Student: The target is bacterial NAD(P)H-dependent oxidoreductase subunit E: MNGQPCVNTAPLDEILARYPASETALIQVLQDVHHAYHYLPCDVLVKVADALDVPLAKVFSVGTFYKAFSLVPQGRTIVRVCTGTACHIRGANRLIEEIERLLKIKSGETTEDMGFTIKTVNCVGACAMAPVVIVGERYHGSAEPAKVAKYIAEAEADHEN

The starting minibinder is: GPRAEMLFPINQTFDFLELFVREENFSKKQKKILLKEIEKQRKKALKKPSKYAAYHQKALELIQELRAQN

This is the structural model for those sequences.
């Protein structure tokens, strides 16, 4: 995805053409916008409000209510490291340090090329496989610092199309 | 280059928060507090763009807190 100085409205125009110009389409339009833009760009949201004849406050409320929506750009791949008690004991901190070293950012940050965001998460429900790292949609149990470069490289290959 | 490409969408996300605060039914005092906080977090985000999402979230949390008091 390219972040351009003025938001490209062609994807939004295609999305709006698929739905009635009505507030009943709001959630579906926002889902399609999030898919196309990978977040909810503010000037797109203003145009959605106008096109659907919905107050901006309602668009904001829906956009902030659902955790799946982001009002800010995120990295194309989100790296999640479990920091629950089992993962902490089994060395999640060493995993985080290695991921931070390779991506040259701290946890909670996004790389300048918008390729990756690092997040920590509490318990992912797989403590028997601790420590756990999730890279995009790929789940890595019993994760090792030595393998982190491979996890990242696999995700970078996906970025190449 | 890549850093400059990041700054434009960062500014837009903070512009959106300002727009929301100005149009939402906050008191004059609340608007002053919220707009000041948004500008504070924007300046931090522009200085350290890799952390922009955390600064944006701090501003958003204050907006939501004061909105809930209304």

Where do they meet?

Tutor: The binder's first helix lays Phe16, Leu17, Leu19 and Phe20 across a hydrophobic patch formed by target Cys42, Leu45, Leu56, Ala57, Phe60 and Leu71. Its third helix covers target Val72 and Pro73, while binder Arg3 and Ser50 hold the target loop bearing Thr110 and Glu112. All structures and binding outcomes here come from computation, not measurement.

Student: What do Gln12Asn and Tyr52Val do to the binder?

Tutor: They give a predicted gain and form the new baseline. Asn12 hydrogen-bonds to the backbone of target Cys42, where glutamine reached Asp43. Val52 still touches target Pro73 but gives up tyrosine's other contacts. Either replacement could be responsible.

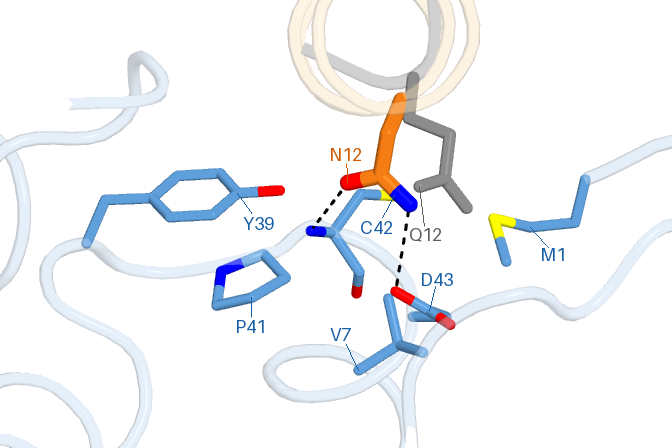
Gln12Asn near target Cys42 and Asp43, with the old side chain gray, the new one orange and target residues blue. Throughout, dashed lines are the polar contacts of just the one model drawn; only those that persist from model to model count as bonds in the text.

Student: What about Phe16Asn with Phe20Tyr?

Tutor: That is a large predicted loss, so the baseline stays. Both phenylalanines lay on the hydrophobic patch, and this candidate cannot be placed reliably. Adding polarity there is a plausible cause.

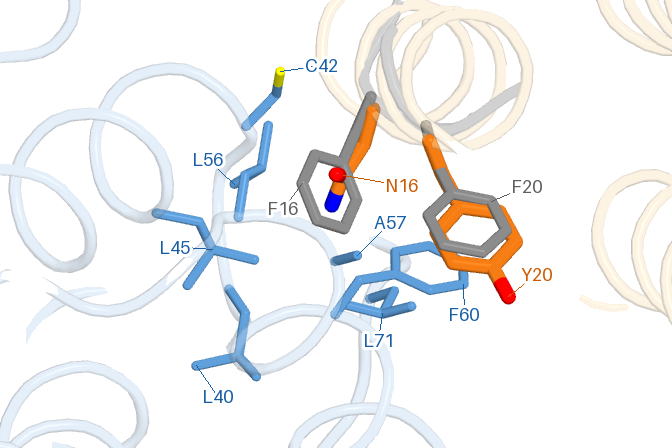
Phe16Asn and Phe20Tyr beside target Leu45, Leu56 and Phe60.

Student: And Glu5Asn with Leu19Ile?

Tutor: Predicted binding is essentially unchanged, and neither is kept. Either residue at position 5 only grazes target Glu112, Asp113 and Met114, while isoleucine rests against target Leu56 as leucine did.

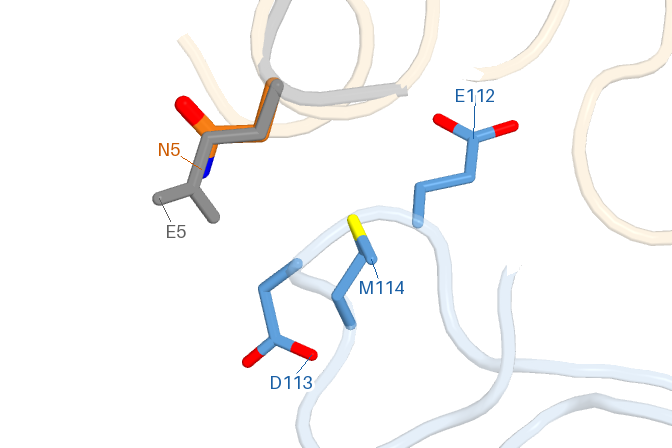
Glu5Asn near target Glu112, Asp113 and Met114.

Student: How do Phe8Leu and Val52Ile fare?

Tutor: They are computed to be about neutral, so the baseline holds. Leu8 meets target Pro5 instead of Gln4, Cys6 and Val7, and Ile52 stays on target Pro73. Both positions seem to tolerate another hydrophobic shape.

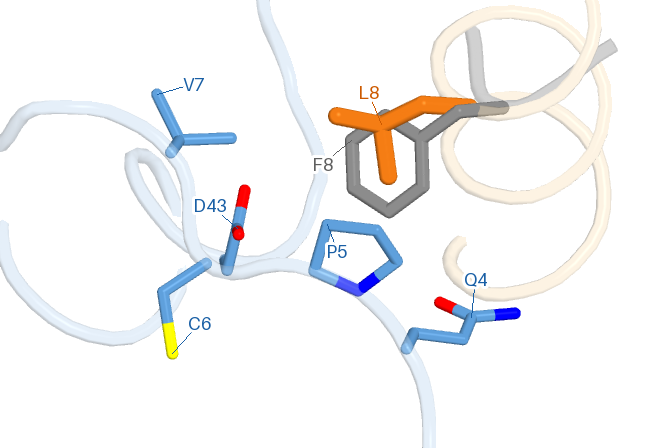
Phe8Leu beside target Gln4, Pro5, Cys6 and Val7.

Student: What happens with Pro9Ala and Phe16Leu?

Tutor: This candidate is expected to be a stronger binder and becomes the baseline. Ala9 keeps target Pro73 and trades Met114 for Tyr39. Leu16 touches the same target residues as phenylalanine: Cys42, Leu45, Leu56, Phe60 and Leu71. Alanine may suit the helix better, or leucine may fit more comfortably; their effects are not separated.

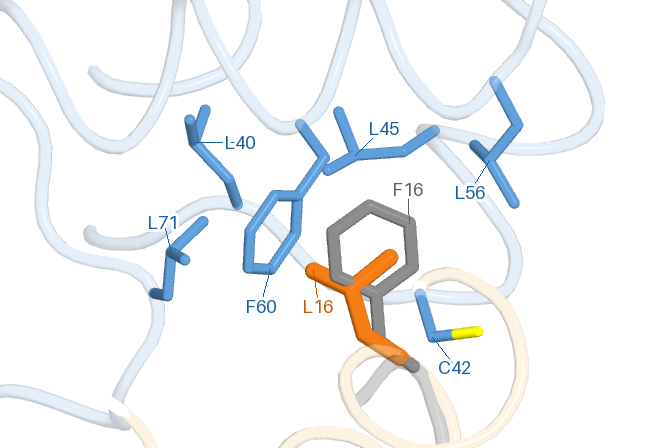
Phe16Leu among target Cys42, Leu45, Phe60 and Leu71.

Student: What of Glu5Trp with Leu16Tyr?

Tutor: The pair is computed to be unfavorable and is dropped. Trp5 reaches target Pro5 as well as Met114. Tyr16 retains leucine's partners and hydrogen-bonds to the backbone of target Phe60, but that may not repay putting a bulky, polar-tipped ring into a greasy site.

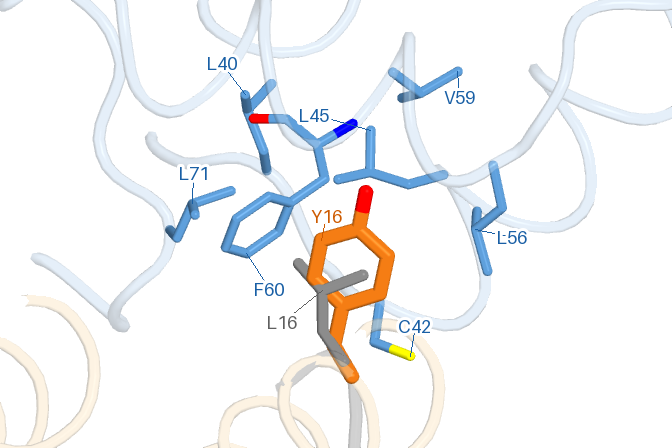
Leu16Tyr among target Leu45, Val59, Phe60 and Leu71.

Student: And Asn12His alone?

Tutor: It brings a predicted loss, so asparagine stays. In the baseline, Asn12 sits against target Pro41 and Cys42, hydrogen-bonding to the Cys42 backbone and to Asp43. Histidine hardly reaches that segment, suggesting its ring cannot reproduce the small amide's geometry.

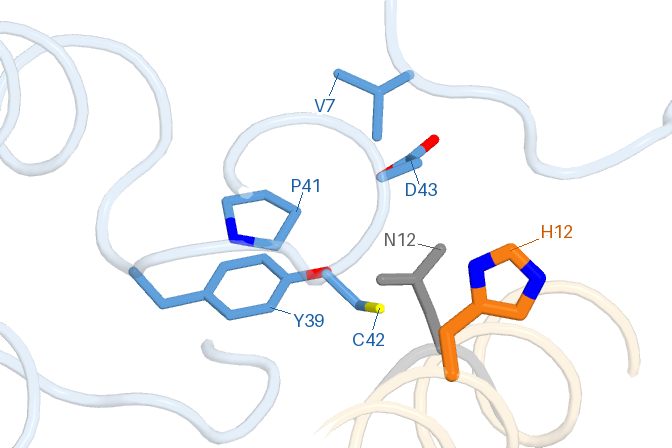
Asn12His near target Pro41, Cys42 and Asp43.

Student: How does Leu16Phe with Pro49His compare?

Tutor: A weaker binder is expected, and the baseline stands. Phe16 keeps the same partners and His49 adds a hydrogen bond to target Glu112, but binder Arg3 loses its salt bridge to that glutamate, and binder Met6 leaves target Thr110 and Glu112. The cost could lie there or in the bulk at position 16.

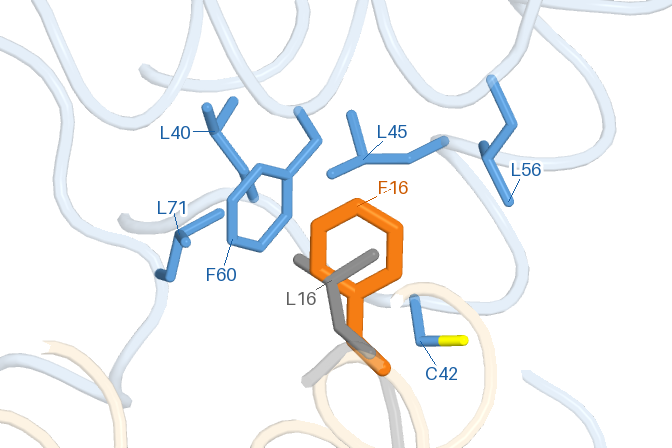
Leu16Phe among target Leu45, Leu56, Phe60 and Leu71.

Student: What does Thr13Ser do?

Tutor: It is computed to be favorable and joins the baseline. Both residues hydrogen-bond to the backbone of target Leu71 and touch Val72, while binder Leu16 now loses contact with target Leu56. The contacts don't explain the gain, though threonine's extra methyl may be an awkward fit.

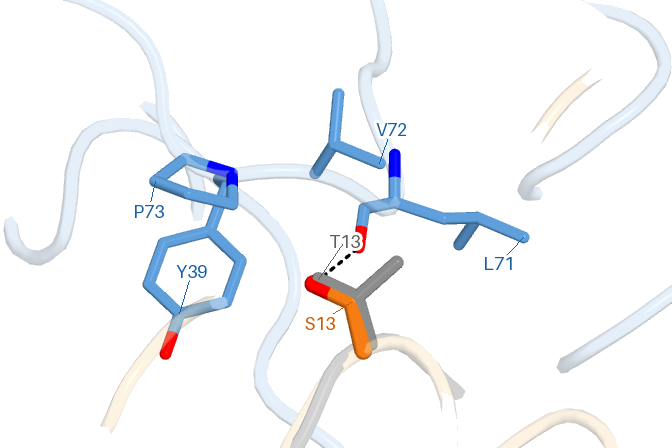
Thr13Ser beside target Leu71, Val72 and Pro73.

Student: And Ser13Thr together with Ala53Lys?

Tutor: The result is a predicted loss, and neither is adopted. Lys53 leans on target Val72, which alanine only brushed, and Thr13 keeps serine's contacts, while binder Ala9 loses target Tyr39. Restoring threonine may be enough to explain the outcome.

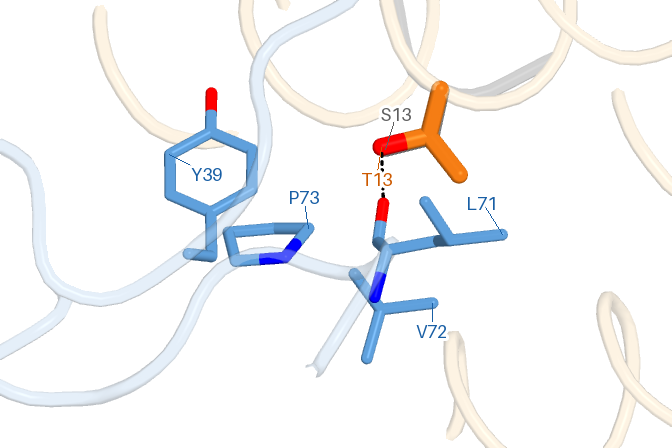
Ser13Thr near target Tyr39, Leu71 and Val72.

Student: What about Phe20Ile?

Tutor: It is computed to make little difference, so phenylalanine remains. Isoleucine keeps target Phe60 and swaps Ala57 for Leu56, while binder Glu24 picks up Ala57. An aromatic ring appears unnecessary here.

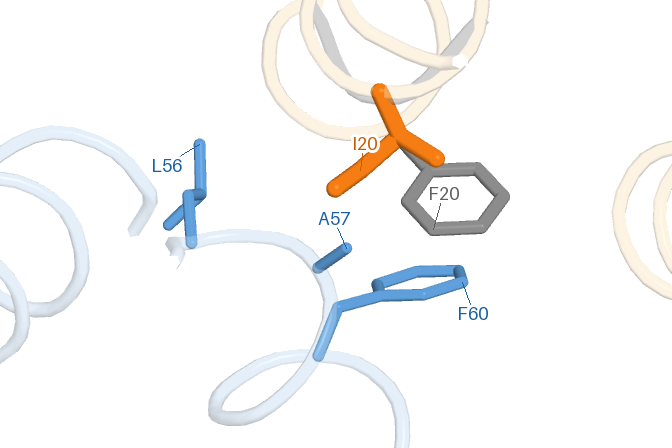
Phe20Ile beside target Leu56, Ala57 and Phe60.

Student: And Ser50Arg?

Tutor: Predicted binding stays level, and serine is retained. Arginine preserves the backbone hydrogen bond with target Thr110, touches Ile105 and forms a salt bridge with Glu109. The cost of ordering and desolvating a long, charged side chain may offset those additions.

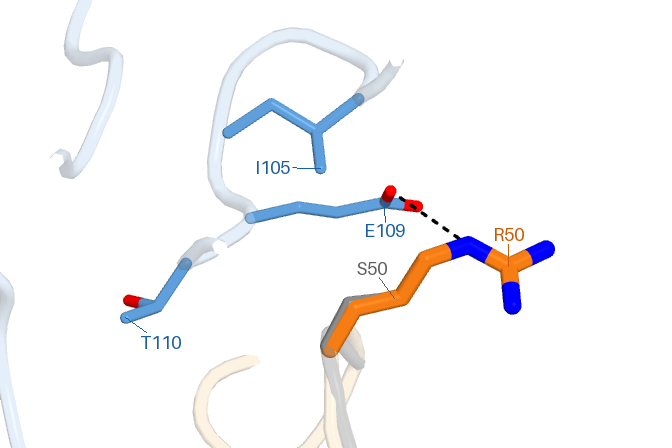
Ser50Arg near target Ile105, Glu109 and Thr110.

Student: How do Arg3Lys and Leu16Tyr fare?

Tutor: They are computed to be strongly unfavorable and are discarded. Lys3 keeps the salt bridge to target Glu112, although binder Met6 loses that residue. Tyr16 again bonds to the backbone of target Phe60 and also reaches Leu56. Tyrosine is suspect because both candidates carrying it here decline, but neither isolates it.

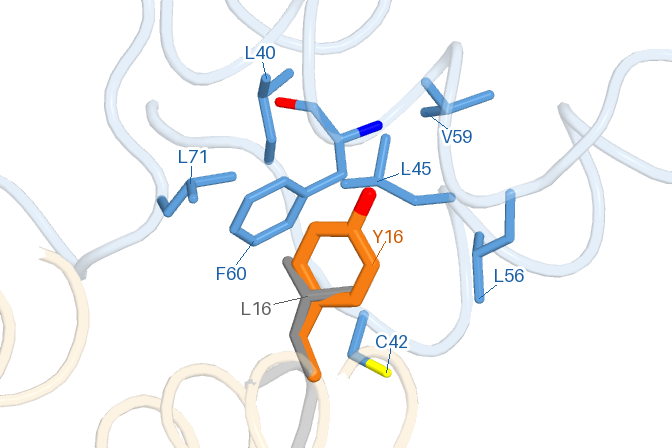
Leu16Tyr among target Cys42, Leu56, Phe60 and Leu71.

Student: What comes of Ser13Thr with Phe20Glu?

Tutor: A much weaker binder is expected, leaving the baseline in place. Thr13 has serine's contacts, but Glu20 finds no lasting partner where phenylalanine covered target Ala57 and Phe60. A charge probably suits that nonpolar surface poorly, adding to threonine's cost.

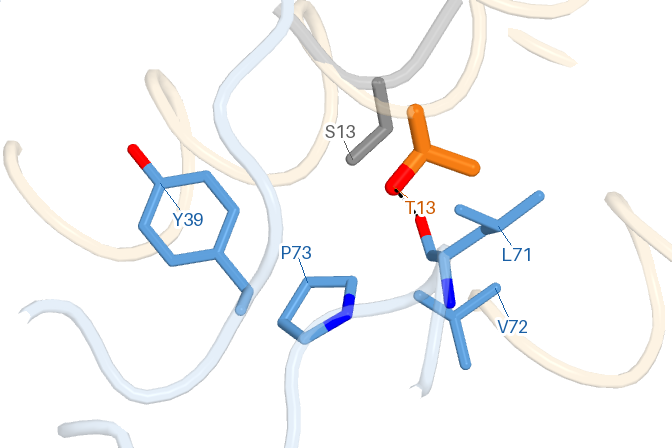
Ser13Thr beside target Leu71, Val72 and Pro73.

Student: And Ala9Gln with Ser13Thr?

Tutor: That gives a large predicted loss and is not carried forward. Gln9 adds target Met114 to alanine's partners and position 13 keeps its contacts, but binder Met6 loses target Glu112 and binder Phe8 loses target Cys6. Enlarging residues a helical turn apart may displace their neighbors.

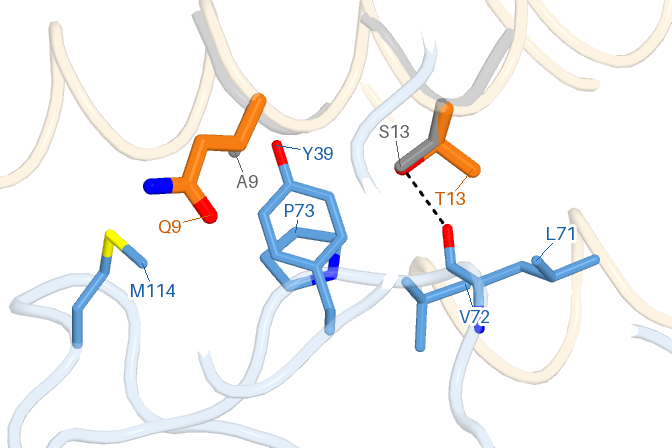
Ser13Thr and Ala9Gln near target Tyr39, Pro73 and Met114.

Student: What about Glu5Phe with Ser13Tyr?

Tutor: This candidate is expected to be far weaker and is set aside. No trustworthy bound arrangement emerges. Glu5 only skimmed target Met114, whereas Ser13 lay against target Leu71 and Val72, so crowding by tyrosine is the likelier cause.

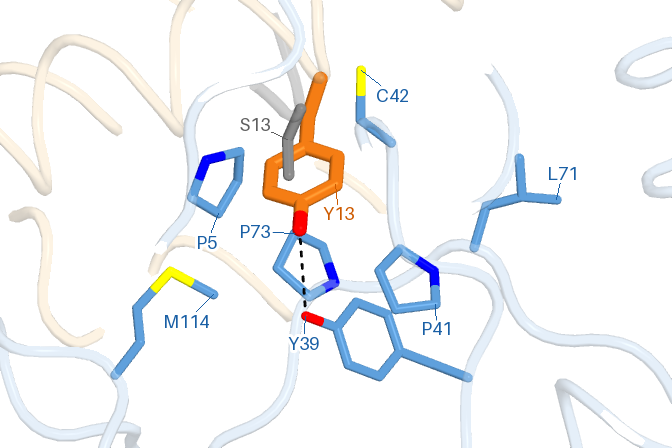
Ser13Tyr near target Tyr39, Leu71 and Pro73.

Student: Which design is best overall?

Tutor: The one carrying Pro9Ala, Gln12Asn, Thr13Ser, Phe16Leu and Tyr52Val. It is a large predicted gain over the start, with a confidently modelled interface: GPRAEMLFAINNSFDLLELFVREENFSKKQKKILLKEIEKQRKKALKKPSKVAAYHQKALELIQELRAQN

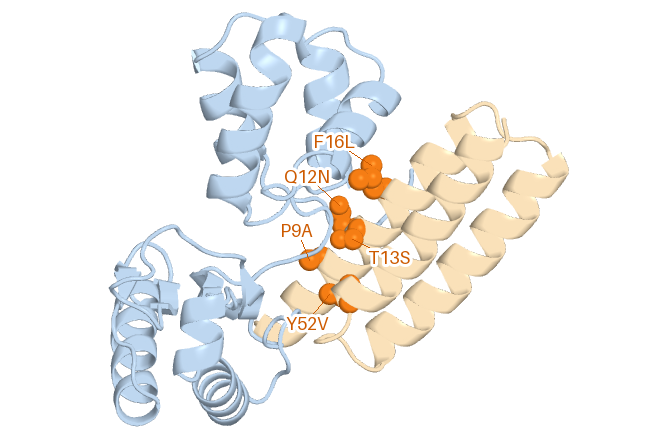
The whole final complex, with the target pale blue, the binder pale orange and side chains that differ from the start as orange spheres.

Student: So what does this target want from a binder?

Tutor: The predictions favor a hydrophobic center: leucine at binder position 16 and phenylalanine or isoleucine at 20, supported by Leu17, Leu19 and Leu60, over the patch around target Phe60. Beside it, they favor small polar residues that hydrogen-bond to the target backbone, Asn12 to Cys42 and Ser13 to Leu71. Single replacements support both choices. Binder Ala9 and Val52 sit near target Val72 and Pro73, though each arrives with another replacement. At the edge, binder Arg3, Met6 and the Ser50 backbone hold the loop around target Thr110 and Glu112.

The predictions disfavor histidine at binder position 12 and threonine at 13. Less directly, paired replacements argue against tyrosine at 13, asparagine or tyrosine at 16, glutamine at 9 and glutamate at 20. They favor a compact fit along the first helix over longer side chains that merely add contacts.